Engineer: The target is a CatB-related O-acetyltransferase from Vibrio.

Target sequence: MGKISIGRFVNIFGPGTIISSIKSNIYISDFVSIGQNVSIQDSNHRLDRVSTTFAARDIYGGSVMDDVTSKGDIIIEEDVWIGSNSVILSGVTVGRGAVIAAGSVVTKNVGKYEIVGGNPAKYIKNRFSDTTIERLETEQWWKWSKEKILSNQKFFLEKIE

Starting binder: MKTLTFPHARLVFDADGTPEEIRAALRRVLRVSRDPDAPPPDPTVLRIPVRGTLFLTDDEIVATTRDGREIRVPYTDDDDD

This is the structural model for those sequences.
Amino acid sequence: MGKISIGRFVNIFGPGTIISSIKSNIYISDFVSIGQNVSIQDSNHRLDRVSTTFAARDIYGGSVMDDVTSKGDIIIEEDVWIGSNSVILSGVTVGRGAVIAAGSVVTKNVGKYEIVGGNPAKYIKNRFSDTTIERLETEQWWKWSKEKILSNQKFFLEKIE
Amino acid sequence: MKTLTFPHARLVFDADGTPEEIRAALRRVLRVSRDPDAPPPDPTVLRIPVRGTLFLTDDEIVATTRDGREIRVPYTDDDDD
Repeated sequence: MGKISIGRFVNIFGPGTIISSIKSNIYISDFVSIGQNVSIQDSNHRLDRVSTTFAARDIYGGSVMDDVTSKGDIIIEEDVWIGSNSVILSGVTVGRGAVIAAGSVVTKNVGKYEIVGGNPAKYIKNRFSDTTIERLETEQWWKWSKEKILSNQKFFLEKIE
Repeated sequence: MKTLTFPHARLVFDADGTPEEIRAALRRVLRVSRDPDAPPPDPTVLRIPVRGTLFLTDDEIVATTRDGREIRVPYTDDDDD
């Protein structure tokens, strides 16, 4: 049975957003922002039986666990922004600091600090230079205490490249 | 630091609720997270009636509605009312 885990400093916009775990886990890490009308669902209908229906649950009174498949956990790493109207498919990892453009269908893993978009989502660009990414990964600011975050306003509000 | 965990759950962010409805929904969300032995066989559906932002901090949930109202529920909130 799957679980949903949600970290700190996470924004989730309504309406329409659905986060649903049946078979595998969904991890939403710290500082993630999720737009409205986003679908994050770990499981699919089975495709390897006569019908795609939830026959075990709906016809035979059994468990939905027998009606679904999963490609693995969904992992949304720290500081990811998922744009509104996007879909994150089963088994996908979205790397730290990545951006999912609005209206995207994410079918494959997304690298750290990558911006992707479309259906299926494709790489567009990185958020920052390699030097900046290395600096942020060394700083590990997403692990800072609340007090350190509050006392470092300039770090968070200054523009960087 | 607090991580909220929802075993066998489905979080659904649907249309606007009143501040009272939002507070009640957020209290239910926290109650489910505190007791991870959710019933099988179907996911527990947690409806969160926020047209706006739900912001999870390290000690509270803050809902901000479209008209700018804030509803705050600490993770330690007493849910006996």

Analyst: Every structure and binding effect here is inferred by computation, not observed.

Engineer: What happens to binding with M1W, L4E and F55I? Binder Met1 touches target Arg8, binder Leu4 pairs backbones with target Ile6, and binder Phe55 rests on target Phe9, Val10 and Asn11.

Analyst: Predicted binding gets weaker, and no reliable pose emerges. Added charge or the lost aromatic ring could be responsible, but the three mutations can't be separated.

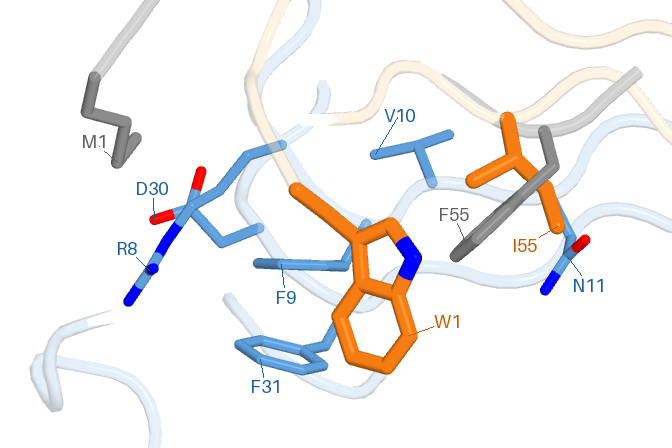
M1W and F55I, laid onto the earlier pose near target Arg8, Phe9, Val10 and Asn11, with old side chains gray, new ones orange and target residues blue. In every panel, a dashed line is a polar contact in that particular model; only those that persist from model to model count as bonds in the text.

Engineer: Characterise the effect of A9E with D58S. Binder Ala9 pairs backbones with target Ser21, and binder Asp58 touches target Phe9 and Lys146.

Analyst: Unfavourable: modelled binding suffers, and the pose is uncertain. Removing an acid beside the target's lysine may hurt, though Glu9 could too.

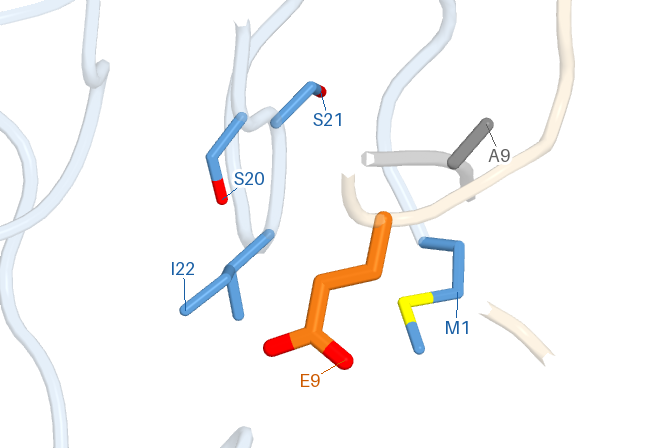
A9E near target Met1, Ser20, Ser21 and Ile22.

Engineer: Say whether L11I with F55L raises binding. Binder Leu11 touches target Ile4 and pairs backbones with target Ile19; binder Phe55 covers target residues 9 to 11.

Analyst: It doesn't; predicted binding is about flat, so neither is kept. Binder Ile11 retains both contacts, while Leu55 loses only target Val10. These greasy replacements seem adequate.

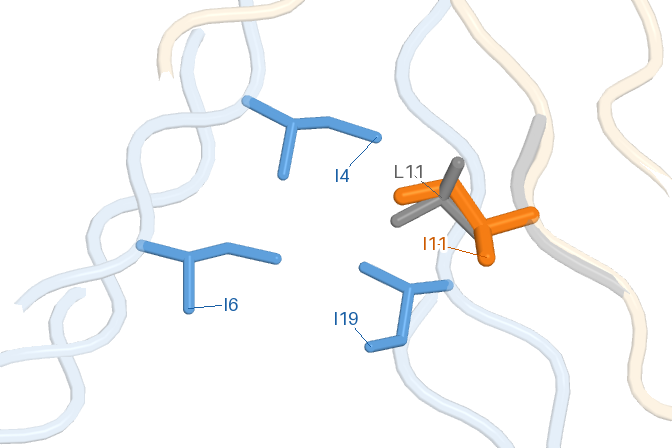
L11I beside target Ile4, Ile6 and Ile19.

Engineer: Would swapping in D14L and T53V improve our hit? Binder Asp14 grazes target Pro15, and binder Thr53 leans on target Phe13.

Analyst: Yes, a predicted improvement, and both carry forward. Binder Leu14 only brushes target Gly14 and Pro15. Binder Val53 packs against target Ile12 and takes over Leu54's backbone bond to it, suggesting the strand slips by one residue. Both mutations remove polarity, which may suit this greasy surface.

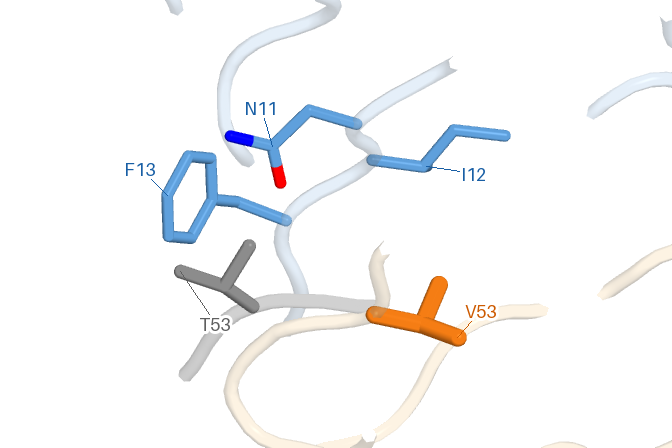
T53V beside target Asn11, Ile12 and Phe13.

Engineer: Binder Phe55 now touches target Ile6 and Val10, and pairs backbones with target Phe9 and Val10. Does F55Y hold on as well?

Analyst: No, it is expected to hold less well, with no dependable pose. Tyrosine adds only a hydroxyl, which is probably costly to bury among nonpolar side chains.

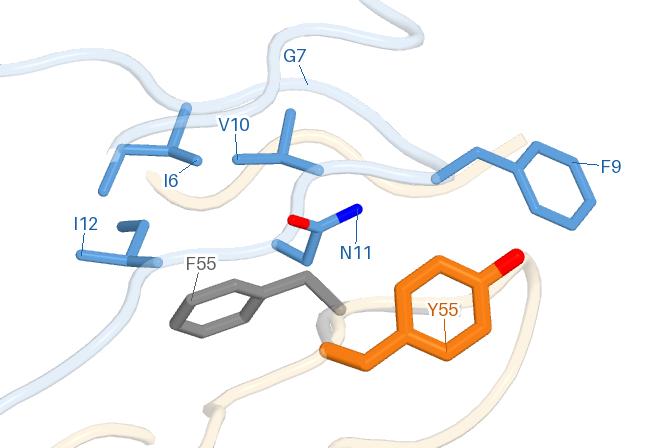
F55Y near target Ile6, Phe9, Val10 and Ile12.

Engineer: What happens with L4M and T57S? Binder Leu4 pairs with target Ile6, and binder Thr57 touches target Arg8, Phe9 and Lys146.

Analyst: Modelled binding weakens, and the binder can't be placed with confidence. Serine gives up a methyl and some strand preference, and methionine is more flexible than leucine; either might matter.

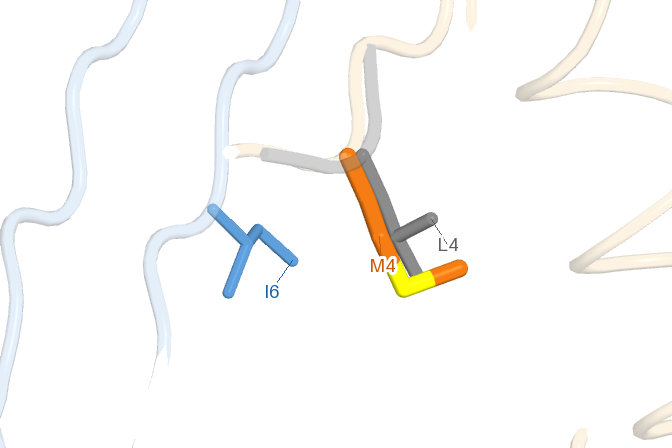
L4M beside target Ile6.

Engineer: Characterise V50L. Binder Val50 sits in a loop, scarcely reaching target Gly14.

Analyst: Neutral: predicted binding is essentially unaltered, and it isn't kept. Leucine also grazes target Pro15, and neighbouring contacts trade places, apparently without net benefit.

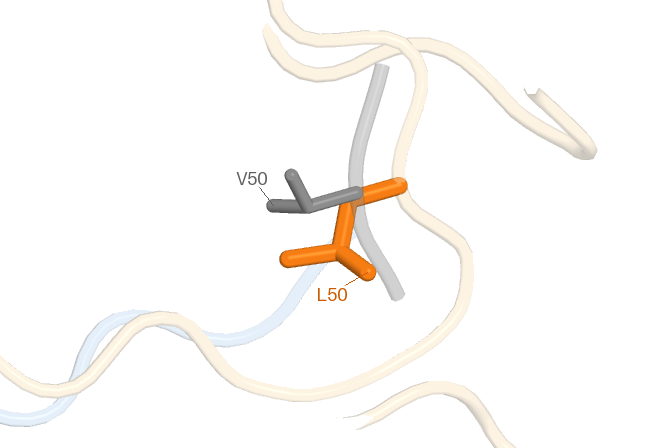
V50L, with no target residue close enough to draw.

Engineer: Say whether T5Y, A15G and L54Q raise binding. Binder Thr5 touches target Lys3, binder Ala15 target Pro15, and binder Leu54 target Phe9 and Asn11.

Analyst: They don't; they lower predicted binding sharply, leaving no trustworthy pose. Glutamine makes a greasy strand position polar and glycine loosens a loop, but no single culprit is established.

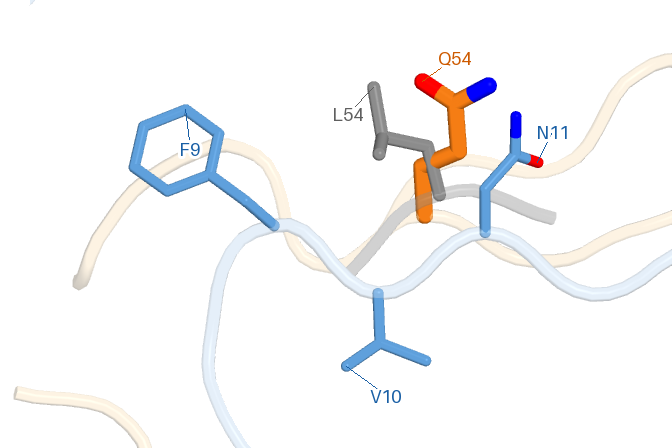
L54Q, laid onto the earlier pose near target Phe9, Val10 and Asn11.

Engineer: Would L4Y with R51S improve on the best design so far? Binder Leu4 and Arg51 make backbone bonds to target Ile6 and Gly14, respectively.

Analyst: Yes, a computed improvement, and both stay. The two bonds survive, and binder Tyr4 also lays its side chain against target Ile6. That extra packing may help, though Ser51 could share the credit.

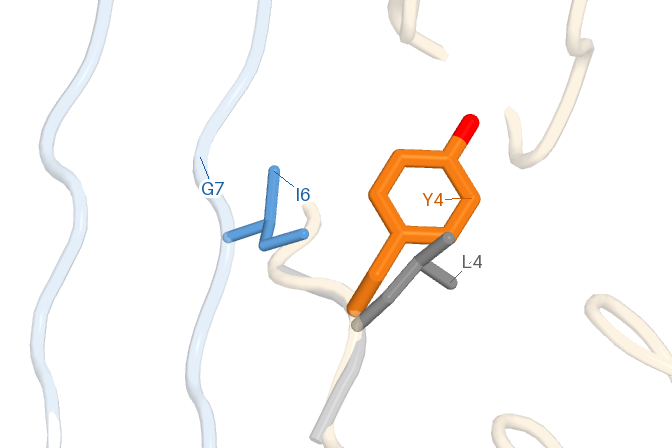
L4Y beside target Ile6 and Gly7.

Engineer: Does a variant with A15P, P43L and L56F hold on as well? Binder Ala15 skims target Pro15, binder Pro43 has no lasting contact, and binder Leu56 touches target Phe9.

Analyst: Yes, and even better in the prediction, so all three carry forward. Binder Phe56 packs against target Ile6, Val10 and Ile12 and pairs backbones with target Phe9 and Val10, much as binder Phe55 did earlier. Binder Pro15 and Leu43 make only glancing contact. The ring filling that hydrophobic patch is a plausible cause, though it isn't tested alone.

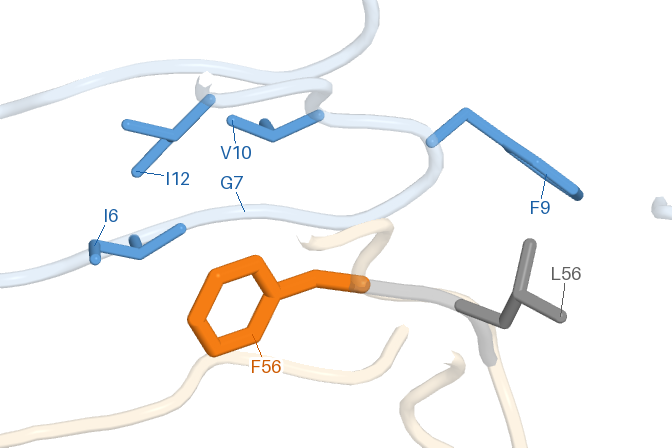
L56F among target Ile6, Phe9, Val10 and Ile12.

Engineer: What happens with L11A and L14I? Binder Leu11 pairs backbones with target Ile19, and binder Leu14 grazes target Pro15.

Analyst: Predicted binding gets much weaker, with no convincing pose. Since isoleucine seemed acceptable at binder position 11, alanine may be too small to support the strand, although L14I can't be excluded.

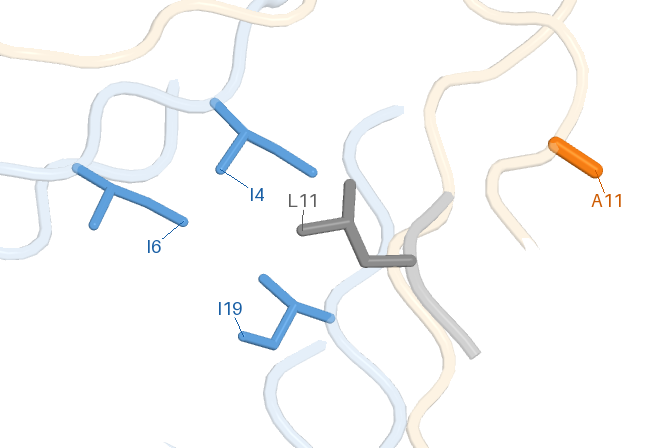
L11A, laid onto the earlier pose near target Ile4, Ile6 and Ile19.

Engineer: Characterise F6Q. Binder Phe6 packs against target Ile4 and Ile6, and pairs backbones with that Ile4.

Analyst: Very unfavourable: computed binding suffers badly. Binder Gln6 merely brushes target Gly2, and binder Lys2 replaces Tyr4 in bonding to target Ile6. The ring probably anchors the first strand against the isoleucines in a way a polar amide cannot.

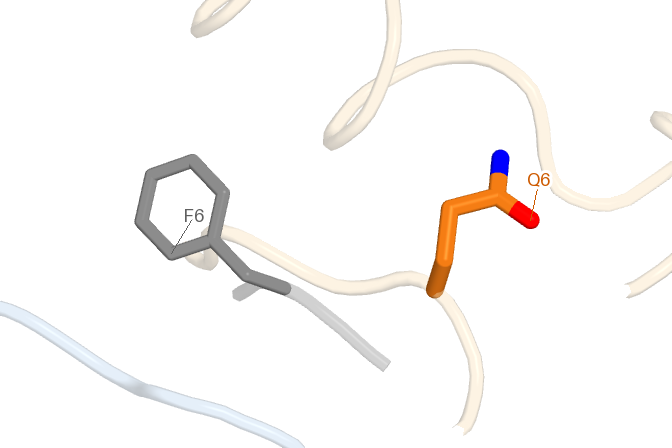
F6Q, with the old binder laid onto the new pose and no target residue close enough to draw.

Engineer: Say whether F13N with F55Y raises binding. Binder Phe13 packs on target Ile12 and Thr17 and pairs backbones with target Gly16 and Thr17. Binder Phe55 is back on target residues 9 to 11.

Analyst: It doesn't; predicted binding falls steeply. Binder Asn13 keeps the backbone bonds but trades its packing partners for target Gly14 and Pro15. Binder Tyr55 keeps its contacts, while Phe56 loses its packing on target Val10. Lost hydrophobic cover likely matters, but F55Y was also unfavourable alone.

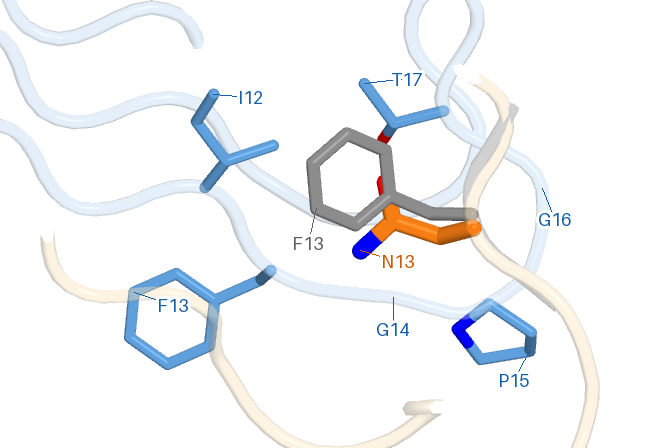
F13N beside target Ile12, Gly14, Pro15, Gly16 and Thr17.

Engineer: Would V50L with D58E improve our hit? Binder Val50 grazes target Gly14. Binder Asp58 forms a salt bridge with target Arg8 and touches target Phe9 and Lys146.

Analyst: Yes, a modelled improvement, and both are kept. Binder Glu58 retains the salt bridge and packs against target Arg8 and Lys146, leaving Phe9. Binder Leu50 remains peripheral, while Phe13 gains target Gly14 and Pro15. V50L alone was neutral in an earlier design, hinting that the longer acid helps.

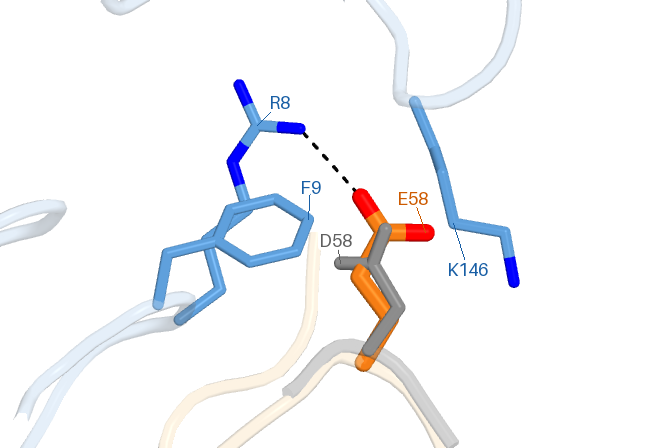
D58E near target Arg8, Phe9 and Lys146.

Engineer: Does Y4V with L50M hold on as well? Binder Tyr4 pairs backbones with target Ile6, and binder Leu50 skims target Gly14 and Pro15.

Analyst: No, it is predicted to hold far less well. Both positions keep those contacts, although binder Phe56 loses its packing on target Val10. The contacts don't explain so large a drop.

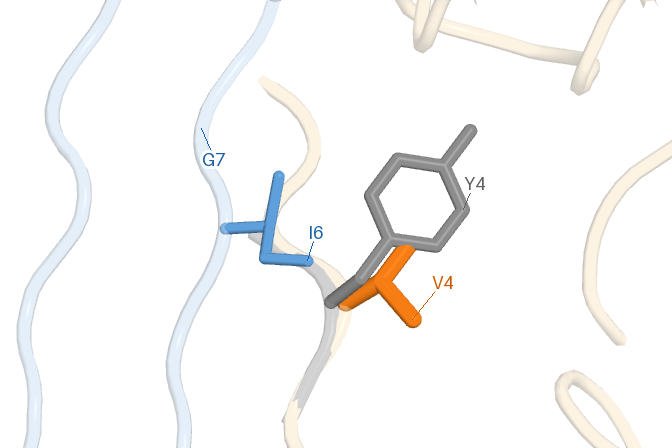
Y4V beside target Ile6 and Gly7.

Engineer: What happens with V53F? Binder Val53 touches target Asn11 and Phe13.

Analyst: Nothing really; predicted binding is roughly unchanged, so valine stays. The ring touches target Phe13 but no longer Asn11, and its extra bulk appears to buy nothing.

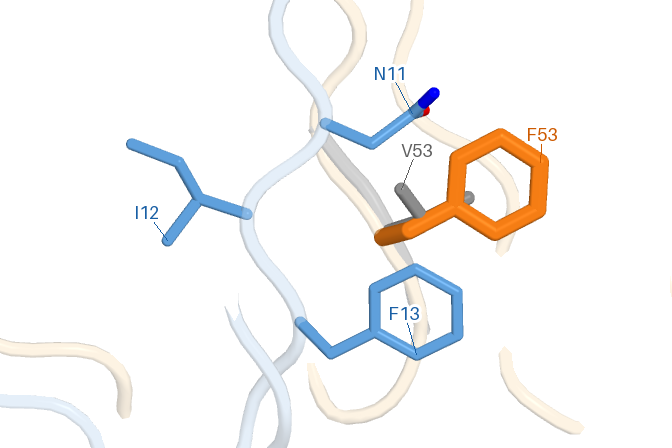
V53F beside target Asn11, Ile12 and Phe13.

Engineer: Characterise P36A. Binder Pro36 lies in a loop with no persistent target contact.

Analyst: Favourable: computed binding improves, and it is kept. Alanine makes no steady contact either, though binder Val12 now packs against target Ile18. Any effect is presumably indirect; the contacts don't show how.

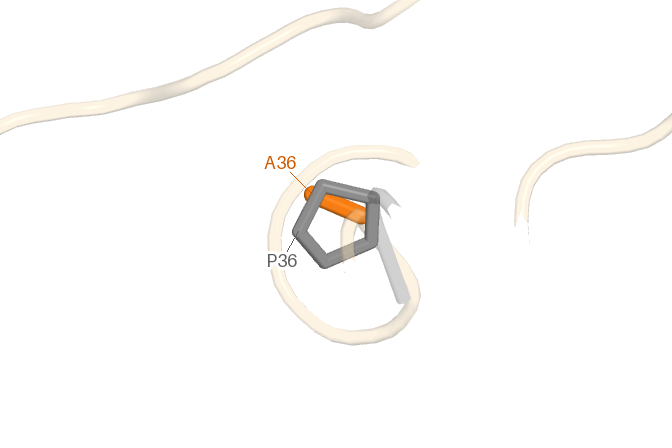
P36A, with no target residue close enough to draw.

Engineer: Which design is best overall?

Analyst: That last variant, combining L4Y, D14L, A15P, P36A, P43L, V50L, R51S, T53V, L56F and D58E. It has a confident pose and far better predicted binding than the start.

Final binder: MKTYTFPHARLVFLPDGTPEEIRAALRRVLRVSRDADAPPPDLTVLRIPLSGVLFFTEDEIVATTRDGREIRVPYTDDDDD

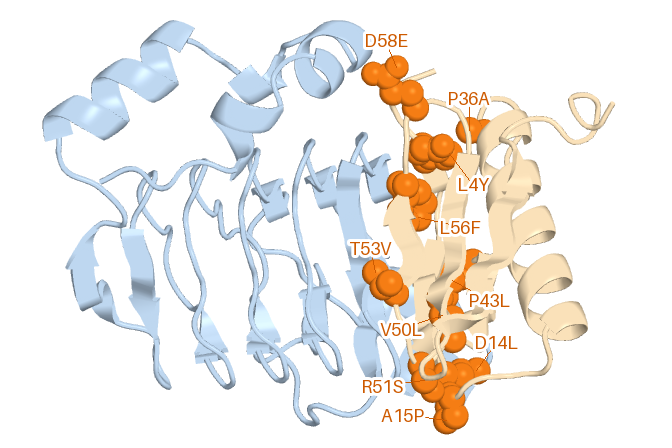
The final complex, with the target pale blue, the binder pale orange and side chains that differ from the start as orange spheres.

Engineer: What does this target want from a binder?

Analyst: The predictions favour three binder strands pairing backbones with the target's first 21 residues, backed by hydrophobic side chains. Phenylalanines at binder positions 6, 13 and 56 cover target Ile4, Ile6, Val10 and Ile12. Binder position 55 suits phenylalanine or leucine, 11 leucine or isoleucine, and 53 valine or phenylalanine. Tyrosine at 4 and glutamate at 58, beside target Arg8 and Lys146, are favoured, though each arrives with another mutation.

The clearest things to avoid are glutamine at binder position 6 and tyrosine at 55. On evidence from combined mutations, the predictions also disfavour polar residues at 13 and 54, small ones at 4 and 11, and losing the acid at 58.